# Variants of a minibinder against UPF0102 protein B5M54_03255

The target was UPF0102 protein B5M54_03255, from unclassified Candidatus Aminicenantes.

Target sequence: MPAVTKNTLQEKEDKKSYGHKGELLAVRYLQRKKYDVLETNFRFGRGEIDIIAKDKDTLVFVEVKTRRNEVFGYPEEGVNRQKQKQIKAVARGYLFQKKVKAASIRFDVIAVCYRSPEDYSIHHIPDAF

Starting minibinder sequence: SRPTLREVLKAMENLLEYEDFKDNPELKIFFEAWRDMLDFYEEAKAAAGGDEEELDEDEEDYQSMMAGYNIFLARLRAILQ

Backbone model:
């Protein structure tokens, strides 16, 4: 029987590490922009919102996209229609469960593109959908 | 045995038929979000040929949905006071 190679296990751990680090970088970015980060990784069934934060009186639901990109370009910044519906359902679940008061609601994307673990770029797209 | 998430959805639907609750938009919006999450899972399972686990078989998924349901119940009790 073929065995799972050490490279395959390392690649899986590397992808998980970059994803988790990307979310942490996005949190720090938002905090530096004076957002109040309320929660990370909020789950509602199989749906999840990566970051929930407040920008003054606006409640912001953030999707974080990460990519290790060695070629020109940066990660796909769009969120397909089906994922948008899922995120909006999770957001409605959050609002009901937490009774958060906000003057408005916004859905953002933060794209994190790594050239190396210490060399990355962050692209924040407010009101992305 | 514990209820399935579909049984819970039906219970929520029945509760929203009562006069005290049926015109409350916040309750309706949450019910729809809860239903949509179940429907989304079932649509994905059907597209994959039924190979994925049922939503209520994954403990974390089940508990996240039930946490919402328990808050829904608490909200109903508060309205009746």
């Amino acid at each position: 029987m073929p065995a799972v190679t050490k490279n395959t296990l390392q690649e899986k751990e590397d992808k998980k590490s970059y994803g988790h680090k990307g979310e942490l970088l996005a949190v720090r970015y938002l905090q530096r922009k004076k957002y109040d980060v309320l929660e990370t990784n909020f789950r509602f069934g199989r749906g999840e919102i990566d970051i929930i934060a407040k920008d003054k009186d606006t409640l912001v639901f953030v999707e974080v996209k990460t990519r290790r990109n060695e070629v020109f370009g940066y990660p796909e910044e769009g969120v397909n229609r089906q994922k948008q519906k899922q995120i909006k359902a999770v957001a409605r679940g959050y609002l009901f469960q937490k009774k958060v008061k906000a003057a408005s609601i916004r859905f953002d994307v933060i794209a994190v593109c790594y050239r190396s673990p210490e060399d990355y770029s962050i692209h924040h797209i407010p009101d992305a959908f | 045995s514990r209820p399935t998430l579909r049984e819970v959805l039906k219970a929520m639907e029945n509760l929203l038929e009562y006069e005290d609750f049926k015109d409350n938009p916040e309750l309706k919006i949450f019910f729809e979000a809860w239903r949509d999450m179940l429907d989304f899972y079932e649509e994905a399972k059907a597209a994959a040929g039924g190979d994925e686990e049922e939503l209520d078989e994954d403990e974390e998924d089940y508990q996240s949905m039930m946490a919402g349901y328990n808050i829904f119940l608490a909200r109903l009790r508060a309205i009746l006071q």

All structures and effects on binding described here came from computation, not from experiment.

1. Changing phenylalanine 30 to asparagine, in the binder's second helix, greatly reduced predicted binding. In the starting sequence, which remained the parent, the ring lay against the target's Phe44, Gly93 and Phe96. With asparagine, the binder could not be placed reliably. A small polar amide was probably a poor substitute for a ring that spanned two aromatic side chains and the surface left open by a glycine.

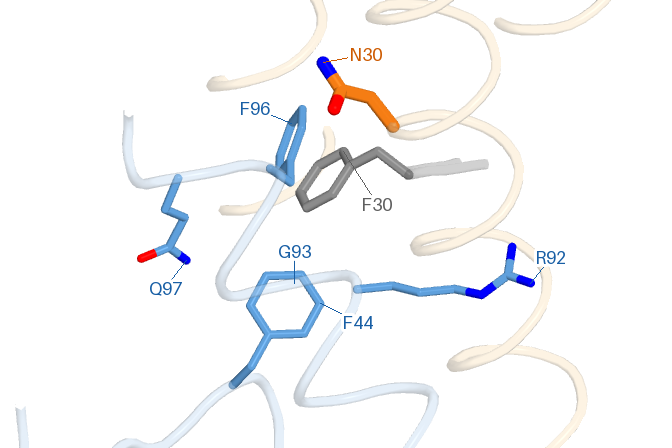
Phenylalanine 30 to asparagine, with the old side chain in gray, the new one in orange, and target Phe44, Arg92, Gly93, Phe96 and Gln97 in blue. Throughout, dashed lines are the polar contacts of just the one model drawn; the text follows the consensus of the predictions, so the two can differ.

2. A design combining methionine 37 to serine in helix 2 with arginine 75 to tyrosine in helix 3 scored far below the parent sequence. Met37 had rested against target Phe44 and Gly47, while Arg75 had touched target Phe96 and Lys99 and hydrogen-bonded to the Phe96 backbone. No dependable complex emerged. Lost nonpolar contact or a lost hydrogen bond could have been responsible, and neither edit was kept.

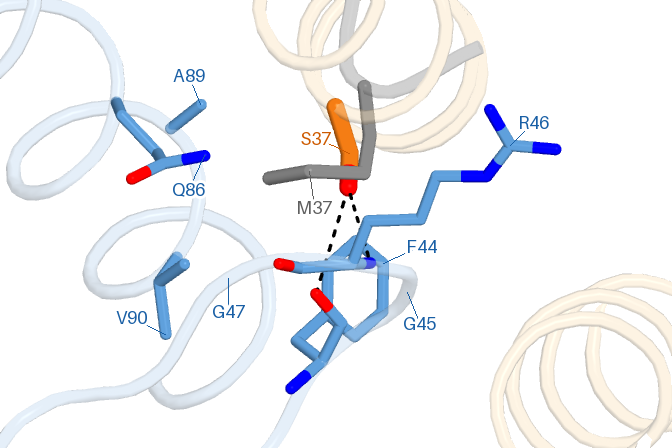
Methionine 37 to serine, with target residues including Phe44, Gly47 and Gln86.

3. Aspartate 61 to histidine together with arginine 75 to methionine, both in helix 3, made a much poorer predicted binder. Asp61 had sat against the target's loop residues Gly45 and Arg46. The pair removed a negative charge beside that arginine and the group with which binder Arg75 donated its hydrogen bond. Their effects could not be separated, the binding mode was uncertain, and both were dropped.

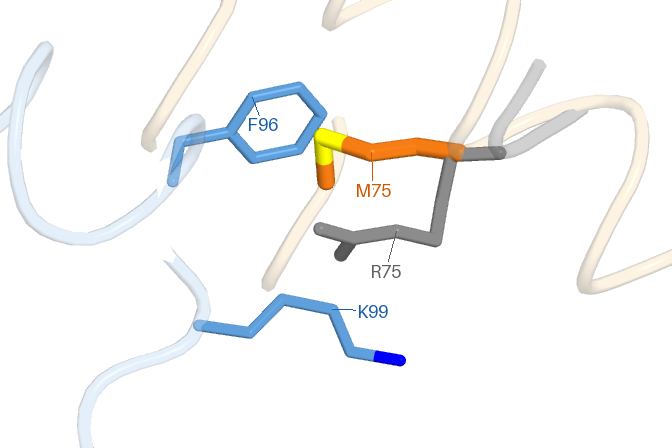
Arginine 75 to methionine beside target Phe96 and Lys99, with the variant laid onto the parent's pose.

4. With phenylalanine 40 to aspartate, in helix 2, the design was predicted to bind worse and was set aside. The ring had leaned on Gln82 and Gln86 in a target helix. Even polar side chains offer carbon surface to an aromatic ring, and a short carboxylate presumably covered it less well, although the variant gave no trustworthy structure to confirm this.

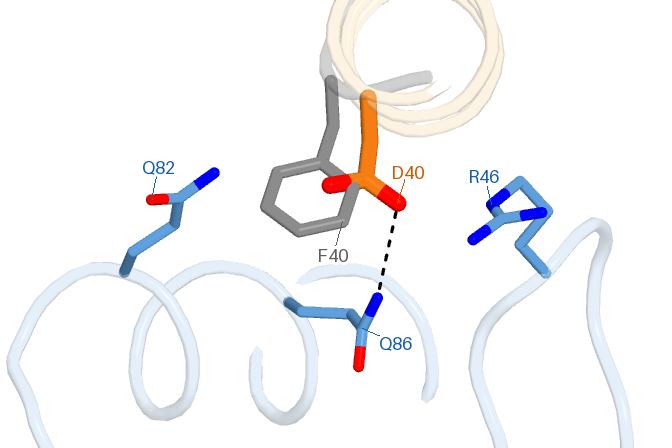
Phenylalanine 40 to aspartate, with target Arg46, Gln82 and Gln86.

5. The edit of tryptophan 34 to leucine sharply reduced predicted binding and was not retained. From helix 2, Trp34 had met Phe44 on a target strand, whereas the leucine variant had no well-defined position on the target. Since leucine is also hydrophobic, the result suggested that the size or flat aromatic face of the indole mattered.

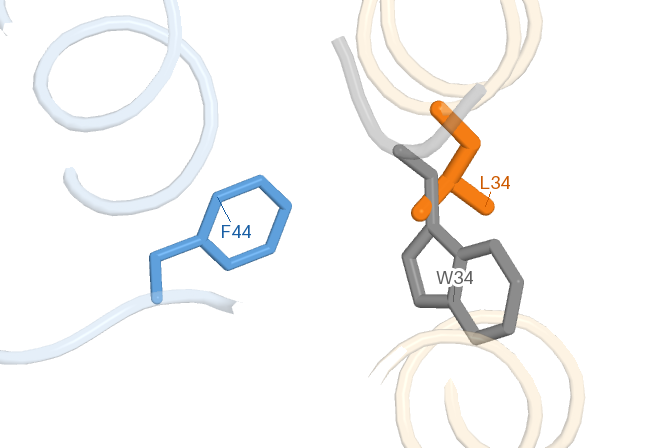
Tryptophan 34 to leucine beside target Phe44.

6. Isoleucine 29 to serine and alanine 67 to lysine together improved predicted binding. In helix 2, Ile29 had pressed against target Arg92, which serine only grazed. Position 67, in helix 3, made no lasting contact with the target before or after. A small polar residue may have suited the charged arginine better, but the contacts did not show which edit helped. Both entered the parent sequence.

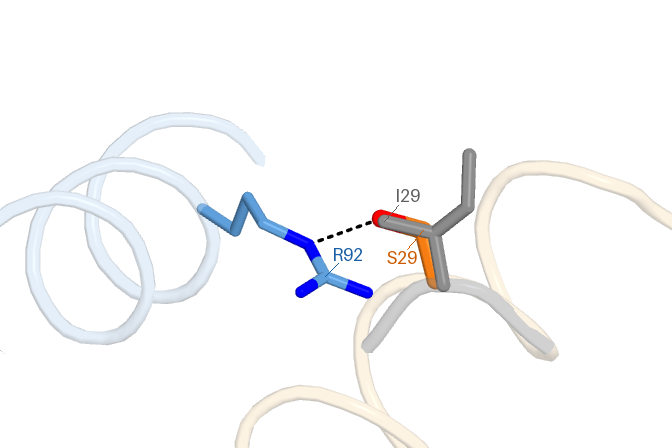
Isoleucine 29 to serine beside target Arg92.

7. A design carrying aspartate 56 to glutamate and arginine 75 to histidine, both in helix 3, scored below the new parent sequence. Neither acid at position 56 engaged the target consistently. His75 still touched target Phe96 and Lys99 but lacked the hydrogen bond to the Phe96 backbone. That loss was a plausible cause, though the paired edit left it unproven, and both were discarded.

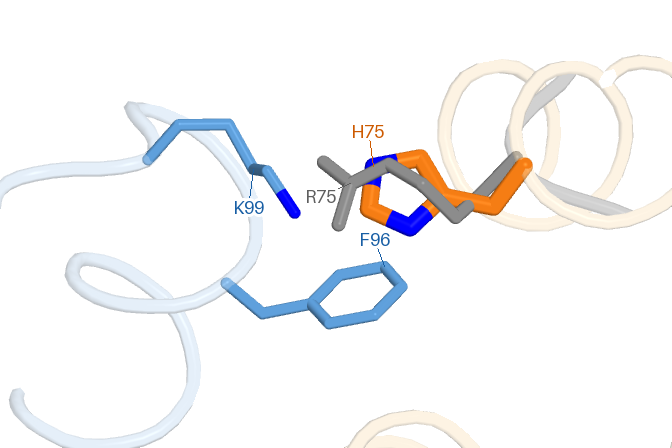
Arginine 75 to histidine, with target Phe96 and Lys99.

8. Glutamate 26 to asparagine, in helix 2, gave a poorer predicted binder. Both side chains merely brushed target Phe96. Farther along the helix, binder Met37 lost its contact with target Gly47 and gained others with Ala89 and Val90. The contact at position 26 did not explain the result, which may have reflected this shift or the missing negative charge. Glutamate stayed.

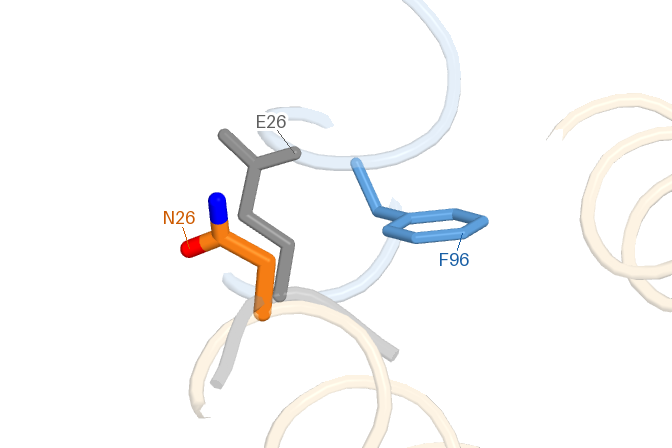
Glutamate 26 to asparagine beside target Phe96.

9. After the edit of alanine 78 to glutamate, in helix 3, the design was predicted to bind better. Alanine had made no sustained contact, whereas the longer, acidic side chain formed a salt bridge with Lys99 in a target loop. That lysine also lay close to binder Arg75, so the carboxylate may have eased the repulsion between the positive charges. Glu78 was carried forward in the parent sequence.

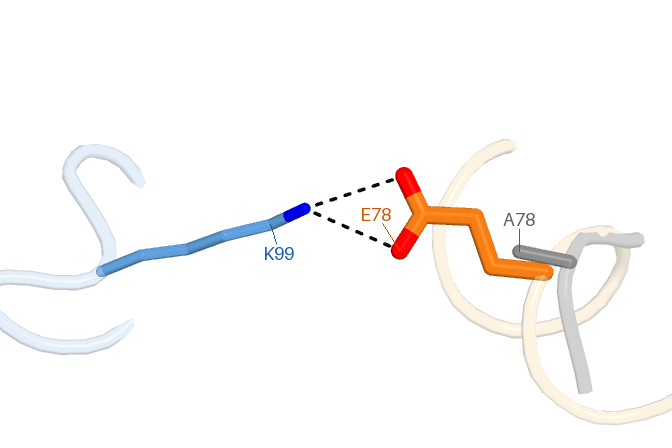
Alanine 78 to glutamate beside target Lys99.

10. Serine 64 to aspartate, in helix 3, reduced predicted binding. Serine had hydrogen-bonded to the backbone of target Gly45, and aspartate touched that residue without making the bond. Binder Asp61 also lost a salt bridge with target Arg43, and binder Met65 its contact with Gly45. A small hydroxyl, able to donate a hydrogen bond, apparently fitted this loop better than a carboxylate. Serine was retained.

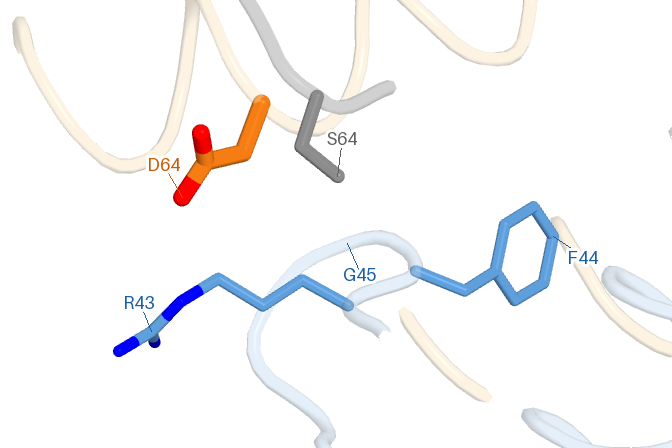
Serine 64 to aspartate, with target Arg43, Phe44 and Gly45.

11. With glutamate 26 to aspartate, predicted binding was essentially unchanged, and the parent sequence stood. Either acid lay against target Phe96. Aspartate and asparagine are nearly the same size, yet only aspartate was tolerated, which suggested that negative charge mattered more than length at this helix 2 position.

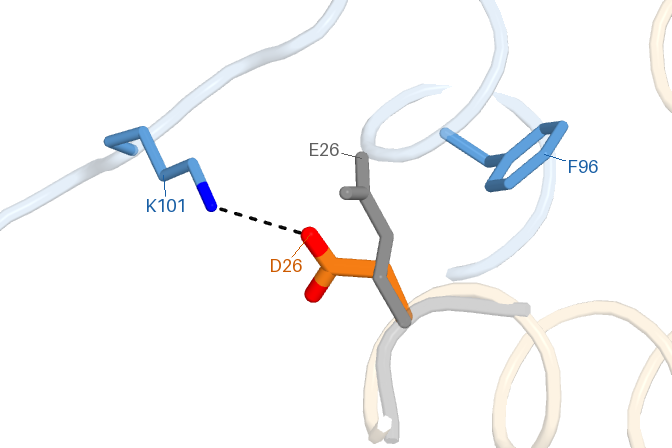
Glutamate 26 to aspartate, with target Phe96 and Lys101.

12. Methionine 37 to glutamine, paired with arginine 75 to leucine, produced a design predicted to bind far worse. In the parent, Met37 nestled among target Phe44, Arg46, Gly47 and Gln86, and Arg75 bonded to the backbone of target Phe96. Glutamine made the first site polar, and a leucine side chain could not supply the bond at the second. Either might have contributed, but the modelled complex was too uncertain to tell. Neither edit was kept.

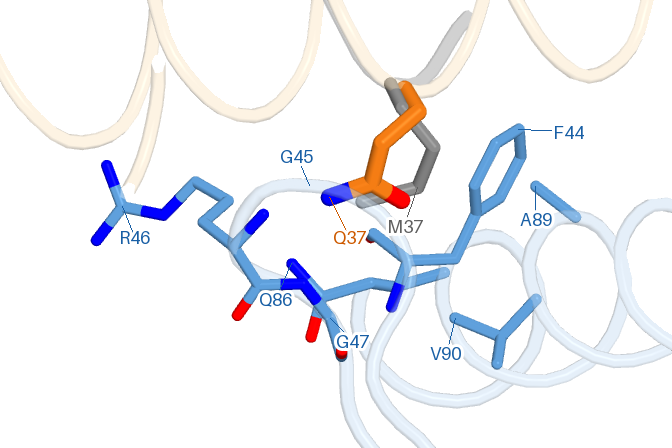
Methionine 37 to glutamine, laid onto the parent's pose, with target residues including Phe44, Arg46, Gly47 and Gln86.

13. The design with phenylalanine 40 to glutamate scored far below the parent sequence and was dropped. The ring had covered target Lys85 and Gln86. Glutamate stayed against Gln86 and hydrogen-bonded to it, but the Lys85 contact disappeared, as did a hydrogen bond between binder Glu43 and target Gln82. Taken with the earlier aspartate, this implied that the site favored a broad nonpolar face over an acid, despite its polar surroundings.

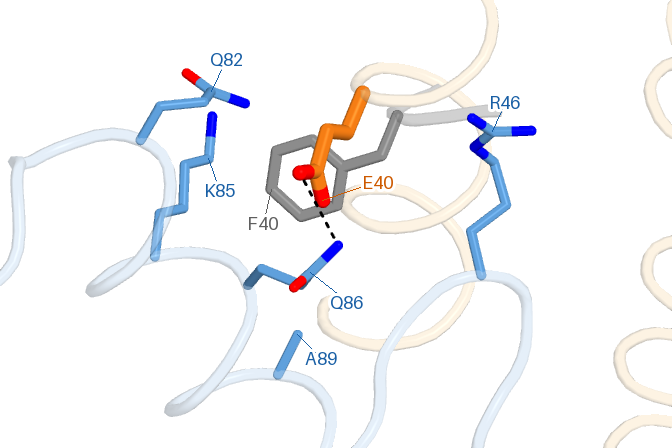
Phenylalanine 40 to glutamate, with target residues including Gln82, Lys85 and Gln86.

14. Changing methionine 65 to glutamate, in helix 3, greatly reduced predicted binding. Glutamate preserved the contact with target Gly45 and added a salt bridge with target Arg46, while binder Ala33 came against target Phe44. However, binder Asp61 lost its salt bridge with target Arg43. The extra acid may have disturbed the existing charge pairs, or cost more to strip of water than its new bridge repaid. Methionine remained.

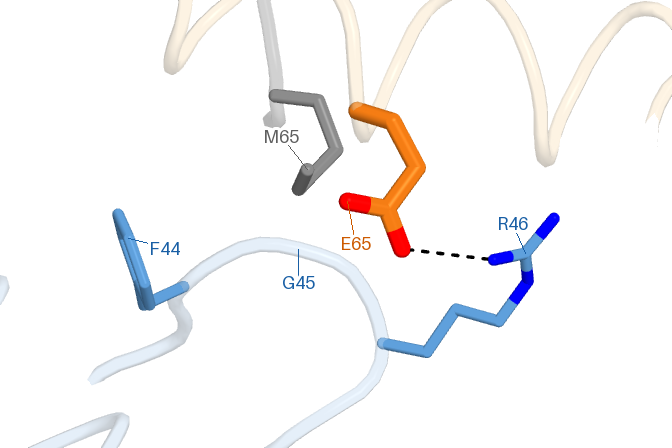
Methionine 65 to glutamate, with target Phe44, Gly45 and Arg46.

15. Phenylalanine 30 to aspartate made a much poorer predicted binder and was not adopted. As with asparagine, removing the ring from target Phe44, Gly93 and Phe96 left no credible bound arrangement. The neutral and charged replacements both fared badly, pointing to the loss of hydrophobic bulk as the likely common cause.

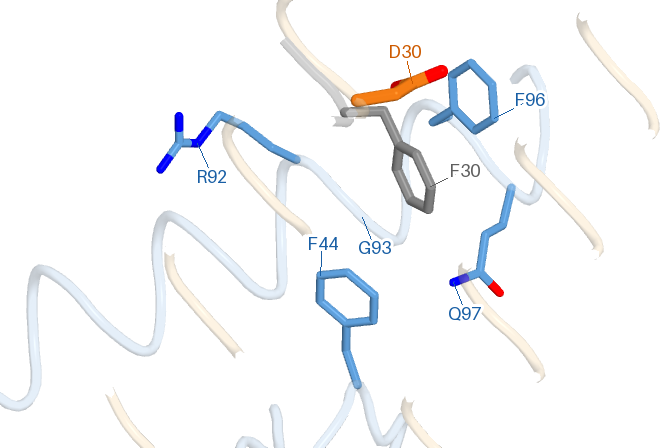
Phenylalanine 30 to aspartate, laid onto the parent's pose, with target residues including Phe44, Gly93 and Phe96.

16. With tyrosine 41 to tryptophan, in helix 2, the design was predicted to bind worse. Both rings rested against target Arg46, so the contacts offered no explanation. The larger indole may have fitted less comfortably, and tyrosine stayed in the parent sequence.

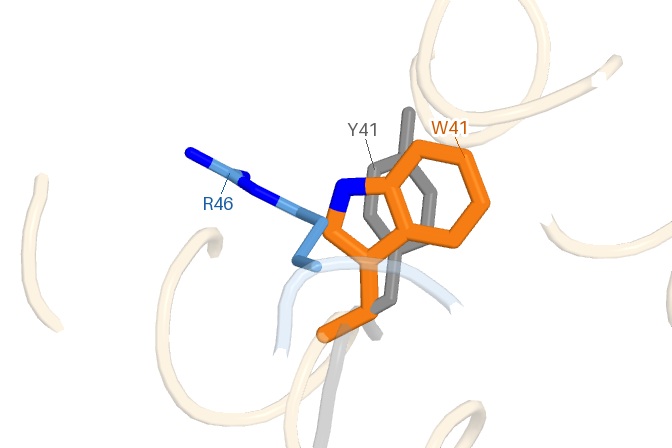
Tyrosine 41 to tryptophan beside target Arg46.

17. Aspartate 58 to leucine, in helix 3, improved predicted binding. Aspartate had no regular partner on the target, and leucine made only glancing contact with target Arg46. New contacts appeared in helix 2, where binder Asp36 met target Lys85 and binder Phe40 met Arg46. The benefit may therefore have been indirect, through a closer seating of that helix. This design became the parent sequence.

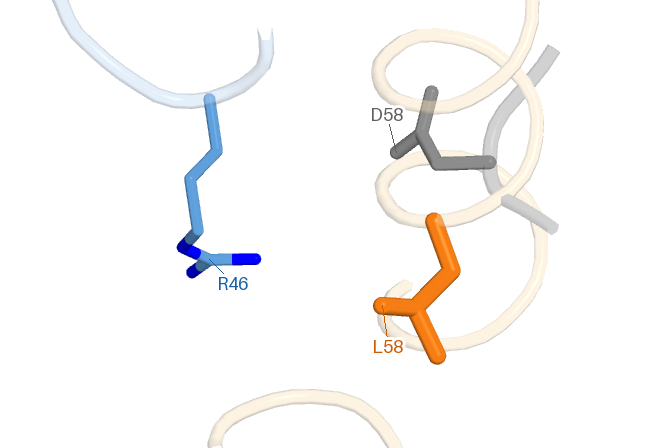
Aspartate 58 to leucine beside target Arg46.

18. Made alone, arginine 75 to leucine scored below the parent sequence and was not kept. Leucine still lay against target Phe96 but lost the backbone hydrogen bond and the contact with target Lys99. As with histidine, contact with Phe96 seemed insufficient without the bond. The decline was smaller than in design 12, suggesting that glutamine at binder position 37 had added to that loss, although the parents differed.

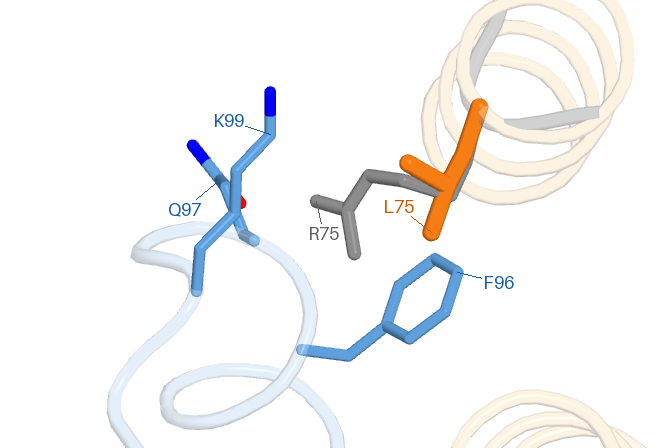
Arginine 75 to leucine, with target Phe96, Gln97 and Lys99.

Design 17 was the best overall and was predicted to bind far better than the start, with a confidently modelled interface. It carried isoleucine 29 to serine, aspartate 58 to leucine, alanine 67 to lysine and alanine 78 to glutamate.

Final sequence: SRPTLREVLKAMENLLEYEDFKDNPELKSFFEAWRDMLDFYEEAKAAAGGDEEELDELEEDYQSMMKGYNIFLARLREILQ

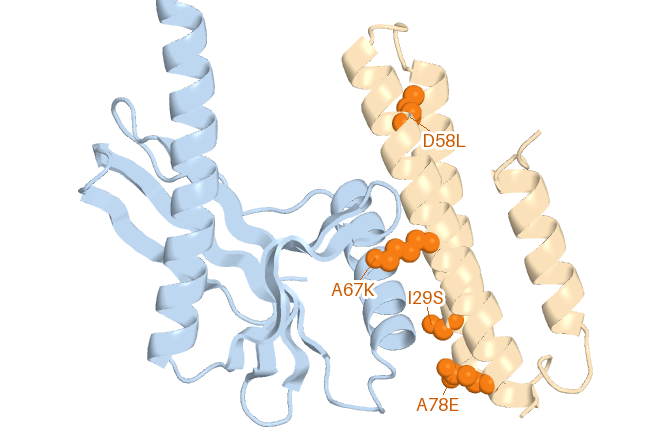
The whole final complex, with the target in pale blue, the binder in pale orange and the side chains that differ from the start as orange spheres.

The predictions favored a binder with large nonpolar side chains along helix 2. Phe30 spanned target Phe44, Gly93 and Phe96, Trp34 met target Phe44, and Phe40 covered target Arg46, Lys85 and Gln86. Met37 lay along the target's Phe44 to Gly47 segment, though it was never edited alone.

Around this core, the favored design bonded to the target's backbone from helix 3, with the small Ser64 at target Gly45 and the long Arg75 at target Phe96. Binder acids faced the target's basic residues: Glu26 paired with Lys101, Glu32 with Arg92, Glu60 with Arg43, Asp61 with Arg43 and Arg46, and Glu78 with Lys99. In the final model, binder Ser29 also hydrogen-bonded to target Arg92.

The predictions disfavored small or polar replacements for the binder's core aromatic residues, a larger ring at position 41, loss of the charge at 26, and loss of either backbone hydrogen bond. Although the site was rich in positive charge, acids at binder positions 30, 40, 64 and 65 all reduced predicted binding, and replacing the acid at 58 with leucine improved it. An added acid was favored only at position 78, where it reached a target lysine without displacing an existing contact.